Side-chain swaps in a minibinder against a DUF1735 protein

The target is a DUF1735 domain-containing protein from the Chryseobacterium group.

Target sequence: MKKYFTLLLLAIFGFAAVSCNDRNDDVIVQDNDTYSVVLDINNVNFAYNADDGYFISRSFTKPLVSTDVVLIYRKGSSAPDGSPVWQMIPRTLYLTGGNELDYDFDFSKNDIMIYANGNYDISTTPQYLNNQTFRVVLVPASAGGKNANVDYNNYESVIKYFNIDDSKVTSL

Starting binder sequence: QRLRRLGIRDFRFRREGASSLERAREFVERYLRDELPGYRVVLAFYNPGDNSYLFQFIKDDDDLRYRFVRFRL

Folding the sequences together gives this model.
């Protein structure tokens, strides 16, 4: 007799706990957007044509969804400890003689384009066009509005905040 | 769709017109309303790497197209 009453009360608390889980269910549903991804474009030369100028083109294997944000970092010189230094693009390099070289990009649900351009003939400085490495980071745009304090300029802050495992990085 | 087809260029922004990220956002949202209807801002932040404000924006349709706008200070 008492065991059945205890089980009945437990079932009632179970309903209350399930009702309190509505926010947890939203978090679980939002967890389907935790596929933050890091992709590498390794050691690639910029191509040239008259319509696009200097460019790199890559297609995603799976289309982006409308809530995805694309971040791209250019590999710079290594830090003193030998780890790569990631510099966010878009970015302007301020070179000698007042020369400026810009890295920019755009993207669609299916692809990205990375551009190089400048206020001078950038073919004269091939070190900025050849053997370039870019890291592409896909993150959810609406990760709870809490992203307002993320330092997107800092690659390490981004991977920490989004809990990204960058120990194995797929090529794009 | 390439950079030139969206009609947005890298803006070199006068300090008084973008004295804050909020002011720069107001300019971008007015530009989108007037020139690129159906686009909305999904990311906006200050980039200290080149002293600029950066914006990503998207159009919700089949051909999703994201863009950056730089406001150099």
């Amino acid at each position: 007799m008492k065991k059945y009453f205890t089980l009945l009360l437990l079932a009632i608390f179970g309903f209350a706990a399930v009702s309190c889980n509505d926010r947890n269910d939203d978090v679980i549903v939002q967890d389907n957007d935790t596929y933050s991804v890091v992709l590498d474009i390794n050691n690639v030369n910029f191509a040239y044509n008259a319509d696009d100028g200097y460019f790199i083109s890559r297609s995603f294997t799976k289309p982006l969804v409308s809530t995805d944000v694309v971040l791209i970092y250019r590999k710079g010189s290594s830090a003193p400890d030998g780890s790569p230094v990631w510099q966010m693009i878009p970015r302007t390099l301020y070179l000698t003689g007042g020369n400026e070289l810009d890295y920019d990009f755009d993207f669609s649900k299916n692809d990205i384009m990375i551009y190089a351009n400048g206020n001078y003939d950038i073919s004269t400085t091939p070190q900025y066009l050849n053997n370039q490495t870019f890291r592409v980071v896909l993150v959810p745009a609406s990760a709870g509005g809490k992203n307002a304090n993320v330092d997107y300029n800092n690659y390490e802050s981004v991977i920490k905040y989004f809990n990204i495992d960058d120990s194995k990085v797929t090529s794009l | 769709q390439r950079l030139r087809r969206l009609g947005i260029r890298d803006f070199r922004f006068r300090r008084e017109g973008a004295s804050s990220l909020e002011r720069a956002r107001e300019f971008v949202e007015r530009y989108l309303r007037d020139e690129l209807p159906g686009y909305r801002v999904v990311l906006a932040f200050y980039n200290p790497g080149d002293n600029s404000y950066l914006f990503q924006f998207i159009k919700d349709d089949d051909d999703l197209r994201y863009r950056f706008v730089r406001f150099r200070l």

Every structure here is computed, and every judgment of binding is drawn from those models rather than from measurement.

The first candidate, P37→E + F45→L, is a better predicted binder than the start and becomes the incumbent. Loop position 37 makes no lasting contact in either form. In the binder's second strand, the smaller leucine keeps target M88 but releases Y152, while the binder shifts and its Y46 backbone gains a hydrogen bond to target N153. Less bulk may let the strand settle differently, though neither swap is tested alone.

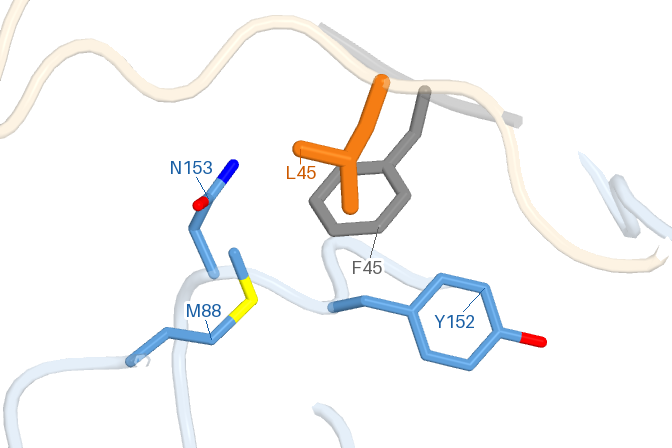
F45→L beside target M88, Y152 and N153, with the old side chain gray, the new one orange and target residues blue. Here and below, any dashes link polar atoms that lie close in one sampled model; the text goes by what most predictions agree on, which may be fewer bonds.

With Q1→T + Y66→W + R72→A, predicted affinity decreases. The binder's first residue loses its hydrogen bond to target D52. In the fourth strand, tryptophan lies against target F105 and D106 instead of F107, and alanine cannot replace arginine's links to target T92, E100 and D102. The binder moves and loses further salt bridges, suggesting a poorer match to this acidic patch.

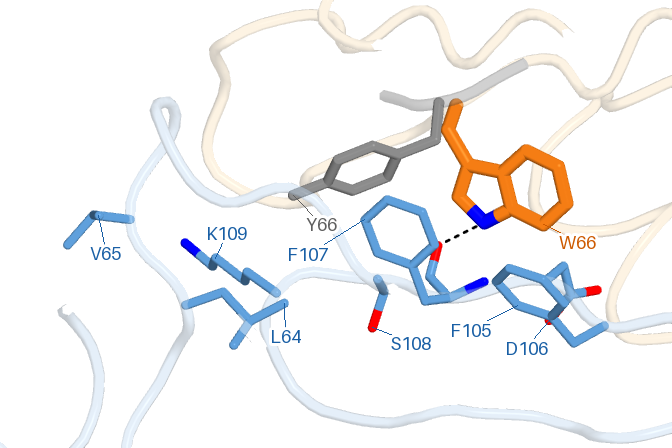
Y66→W with target L64, V65 and F105 through K109.

R25→Q + D50→Q + D62→P gives a better predicted binder, and all three swaps are kept. On the binder's helix, Q25 forms a new hydrogen bond with target K146, plausibly because a neutral amide can approach a lysine that arginine would repel. The two loop positions keep their contacts, 50 with target R91 and T92, and 62 with target K109. Binder I8, L21 and V41 also gain packing.

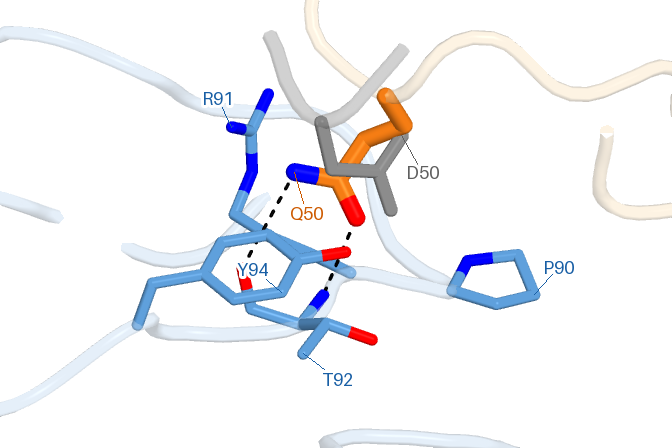
D50→Q near target P90, R91, T92 and Y94.

A44→W + Q50→L + R72→K leaves predicted affinity about level, so the incumbent stays. The second-strand tryptophan adds contacts with target G144 and G145. However, leucine cannot make glutamine's hydrogen bond to the target T92 backbone, and lysine drops the salt bridge to target D102. Gains and losses may cancel as the binder repositions.

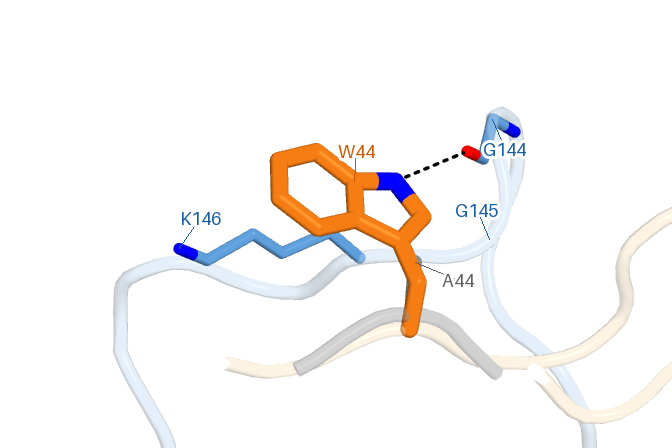
A44→W alongside target G144, G145 and K146.

The candidate R5→Q + L43→I + R70→K is a far poorer predicted binder. In the incumbent, loop residue R5 bonds through its backbone to target D106, second-strand L43 rests on target V69 and Y152, and fourth-strand R70 engages target P90, T92 and D104. The candidate cannot be placed reliably on the target, so no new contacts are available to explain the loss.

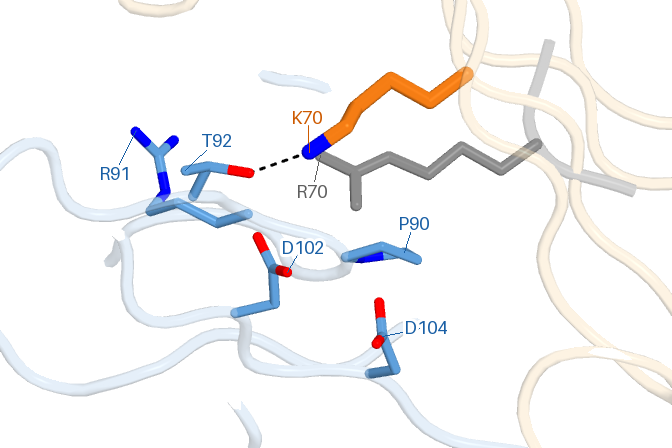
R70→K with target P90, R91, T92, D102 and D104.

After Q25→M + R70→K, predicted affinity decreases sharply. Methionine gives up the hydrogen bond to target K146 and meets target F13 in an altered pose. Lysine preserves the salt bridge to target D104 but not the hydrogen bond to T92. Arginine's broader hydrogen-bonding head may matter beyond its charge, although the helix swap could equally be responsible.

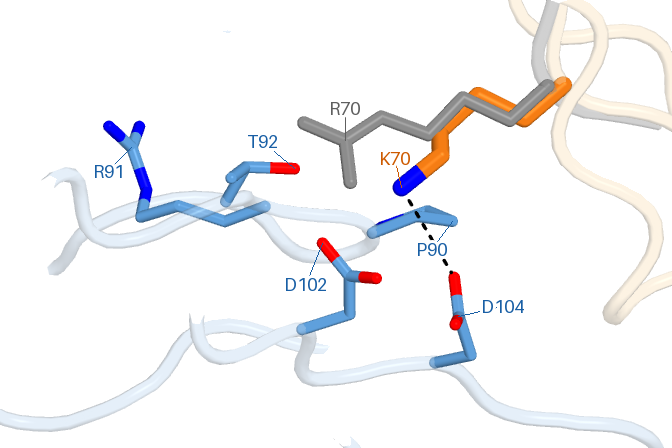
R70→K near target P90, T92 and D104, with the old binder superposed on the new pose.

L21→E + D60→Q makes a much poorer predicted binder. Helix position 21 leaves target K146 for target M1, and loop position 60 loses its hydrogen bond to target S66. Glutamate might have paired with the lysine, but instead the binder moves and its Q25 lets go as well. Leucine may be better suited to lying along the lysine's hydrocarbon stem.

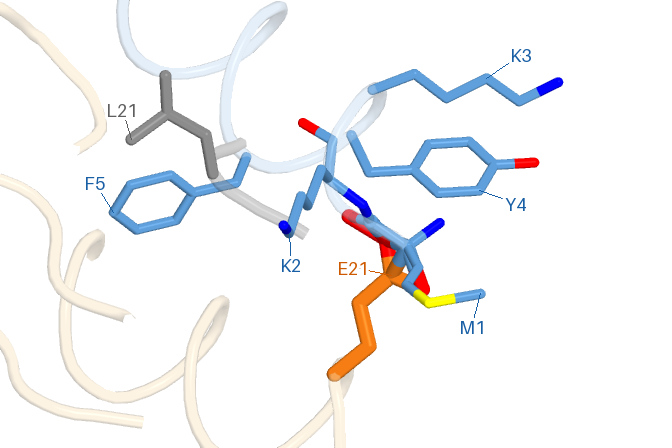
L21→E and target M1 through F5, with the old binder overlaid on the new pose.

For Q1→F + L3→I + R70→A, predicted affinity decreases. The binder's two N-terminal positions only grazed the target and now hold no stable contact. Alanine at 70 removes the interactions with target P90, T92 and D104, which seems the likeliest cost. New contacts from binder Y66 do not make up the difference.

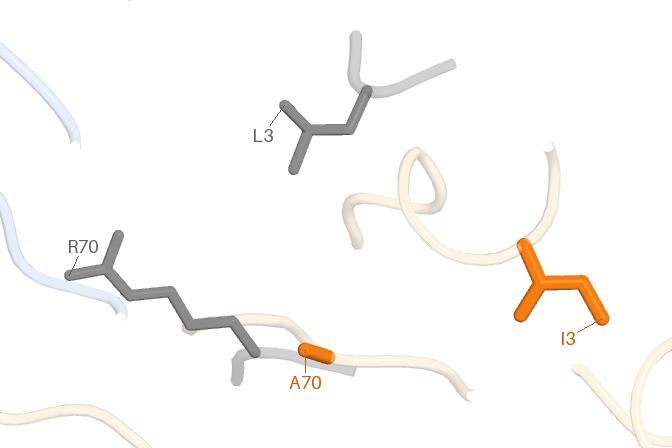
R70→A and L3→I, with the old binder superposed on the new pose and no target residue near enough to draw.

With L6→E + F68→L, predicted affinity increases greatly, and this candidate becomes the incumbent. Loop position 6, previously unengaged, hydrogen-bonds to target D106 through its backbone, so any benefit may come from loop shape rather than charge. In the fourth strand, leucine keeps target F105 and exchanges P90 for D106 and F107, perhaps fitting there more easily than a rigid ring. Binder R70 loses its salt bridge to target D104, which therefore appears dispensable.

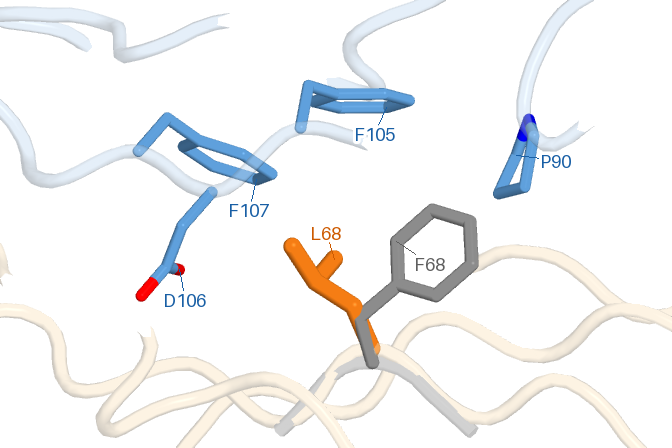
F68→L among target P90, F105, D106 and F107.

Y46→N + L54→W + Y66→W yields a far poorer predicted binder. Second-strand position 46 retains its backbone bond to target N153. The third-strand tryptophan at 54 spreads from target P90 onto M88 and I89, while the one at 66 keeps target F107 and reaches L64 and K109. Yet the binder shifts, and its G7 and P62 lose backbone bonds to target D106 and K109. The large rings may gain local contact at the expense of overall fit.

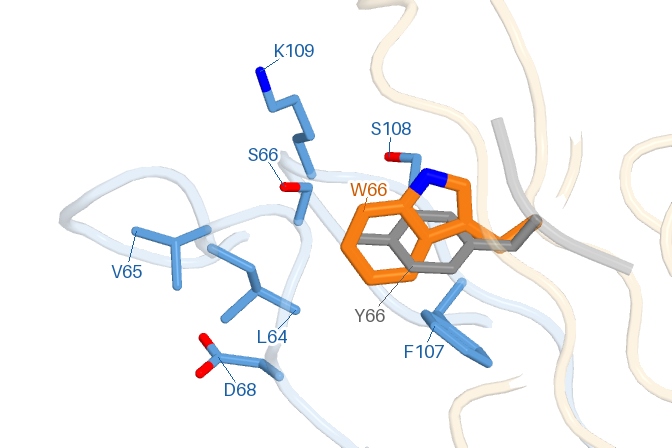
Y66→W with target L64, S66, F107, S108 and K109.

Predicted affinity is essentially unchanged by L3→Y + I8→Y, and the swaps are not kept. Loop position 3 remains at the fringe of the interface. In the first strand, tyrosine trades target F105, D106 and Y115 for P90 and D104, apparently an even exchange.

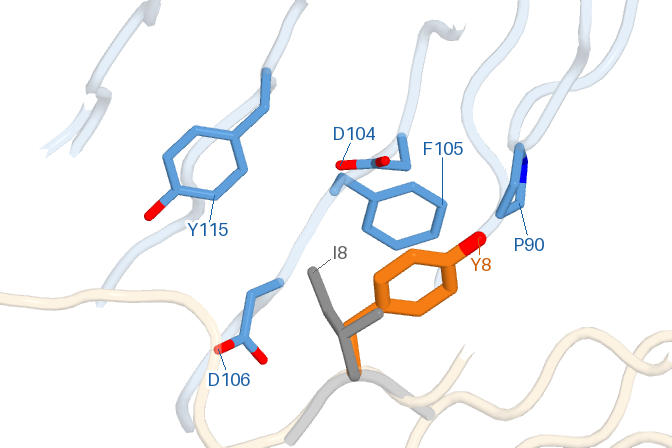
I8→Y amid target P90, D104, F105, D106 and Y115.

R4→K + R12→H + E22→I is a poorer predicted binder. In the N-terminal loop, lysine lies against target D52, M113 and Y115 but lacks arginine's salt bridge to D52 and hydrogen bond to the D51 backbone. In the first strand, the shorter, mostly neutral histidine loses target E100. Helix position 22 had little contact to lose, so the missing ion pairs are the more probable cause.

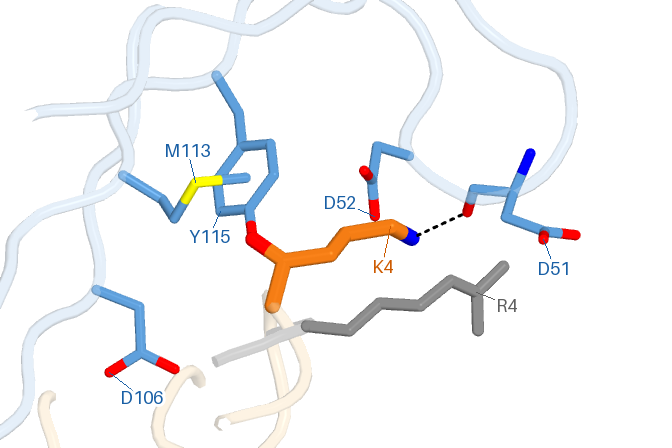
R4→K near target D51, D52, M113 and Y115.

Predicted affinity decreases with R5→I + Q56→L. Loop position 5 comes away from target Y115. In the third strand, leucine touches target V69 and F107 but has no amide to bond with the target V70 backbone. That may leave a polar backbone group covered without a partner, although lost contacts at binder G7 and I8 could also contribute.

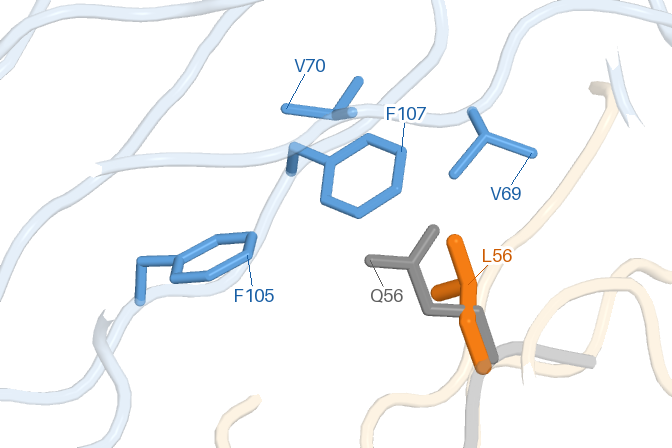
Q56→L beside target V69, V70, F105 and F107.

The pair L43→I + D60→L produces a far poorer predicted binder. Both positions keep their partners, target V69 and Y152 for 43 and target S66 for 60, so local contacts do not explain the drop. The binder does move, and its helix loses target K146. Both candidates carrying I43 fare very badly, hinting that branching near the backbone is unwelcome there, but neither isolates it.

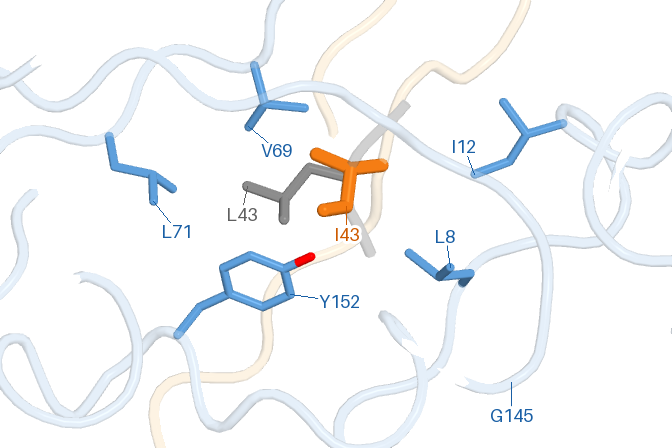
L43→I with target V69, L71, G145 and Y152.

With L45→F + Q56→M + Y66→F, the result is a poorer predicted binder. The restored phenylalanine at 45 adds contact with target N153, and position 66 keeps target F107 and S108 without its hydroxyl. Methionine, like leucine before it, covers target V69 and F107 but forfeits the V70 backbone bond, again suggesting that the glutamine amide matters.

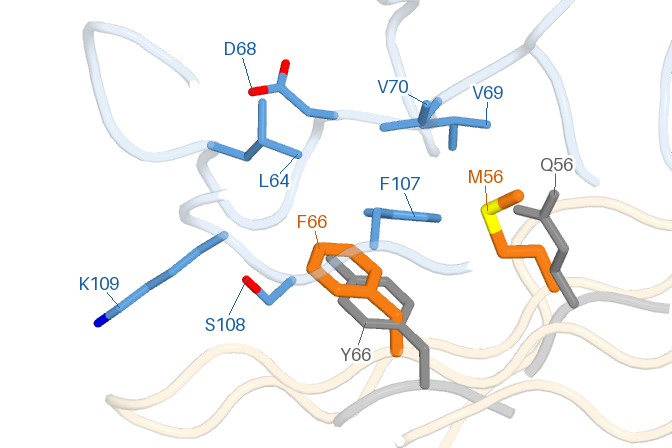
Y66→F and Q56→M near target V69, V70, F107 and S108.

Q1→M + Q50→D + P62→D decreases predicted affinity. Methionine gains contact with target N117, and both restored loop aspartates keep the hydrogen bonds to target T92 and K109, though 50 no longer packs against T92. Binder G7 and N47 lose hydrogen bonds elsewhere. Glutamine's reach and proline's rigidity may help position these loops, but their effects are not separated.

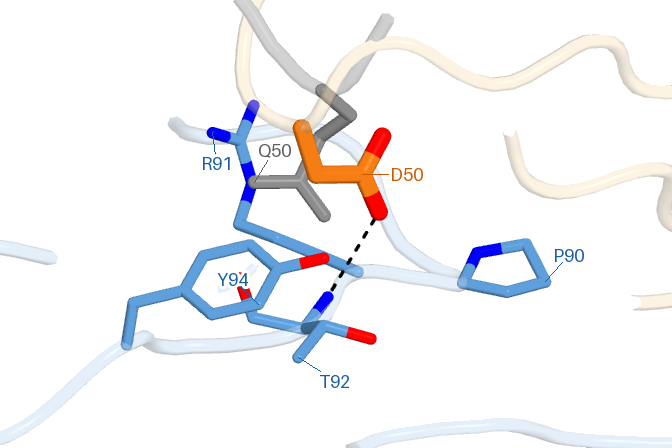
Q50→D beside target P90, R91, T92 and Y94.

The best design overall carries L6→E + R25→Q + P37→E + F45→L + D50→Q + D62→P + F68→L. It is a far better predicted binder than the start, and its interface is modelled with confidence.

Final binder sequence: QRLRREGIRDFRFRREGASSLERAQEFVERYLRDELEGYRVVLALYNPGQNSYLFQFIKDDPDLRYRLVRFRL

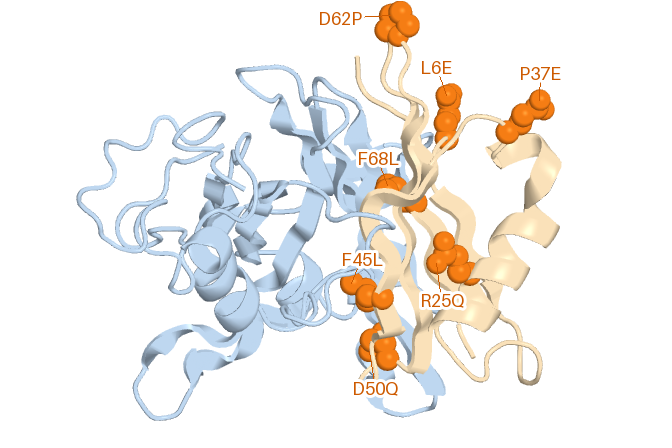
The whole final complex, with the target pale blue, the binder pale orange and side chains that differ from the start as orange spheres.

The predictions favor a binder sheet with moderately sized nonpolar side chains: L43 and L45 against target V69, M88 and Y152, L54 on target P90, and L68 with Y66 along target F105 through S108. Polar partners complete the fit, with binder Q56 and Q50 bonding to the target backbone at V70 and T92, and binder Q25 joining L21 at target K146. Binder arginines at 4, 12 and 72 pair with target D52, E100 and D102, while binder R70 reaches target P90 and T92. Binder positions 6, 7, 44, 46 and 62 bond through their backbones, so their placement probably counts most.

The predictions disfavor tryptophans at binder positions 54 and 66, isoleucine at 43, nonpolar replacements for Q56, lysine or alanine at 70, and swaps that draw the helix away from target K146. All of these are inferred from combined swaps. Together they suggest that extra packing seldom pays on this target when it costs an existing hydrogen bond.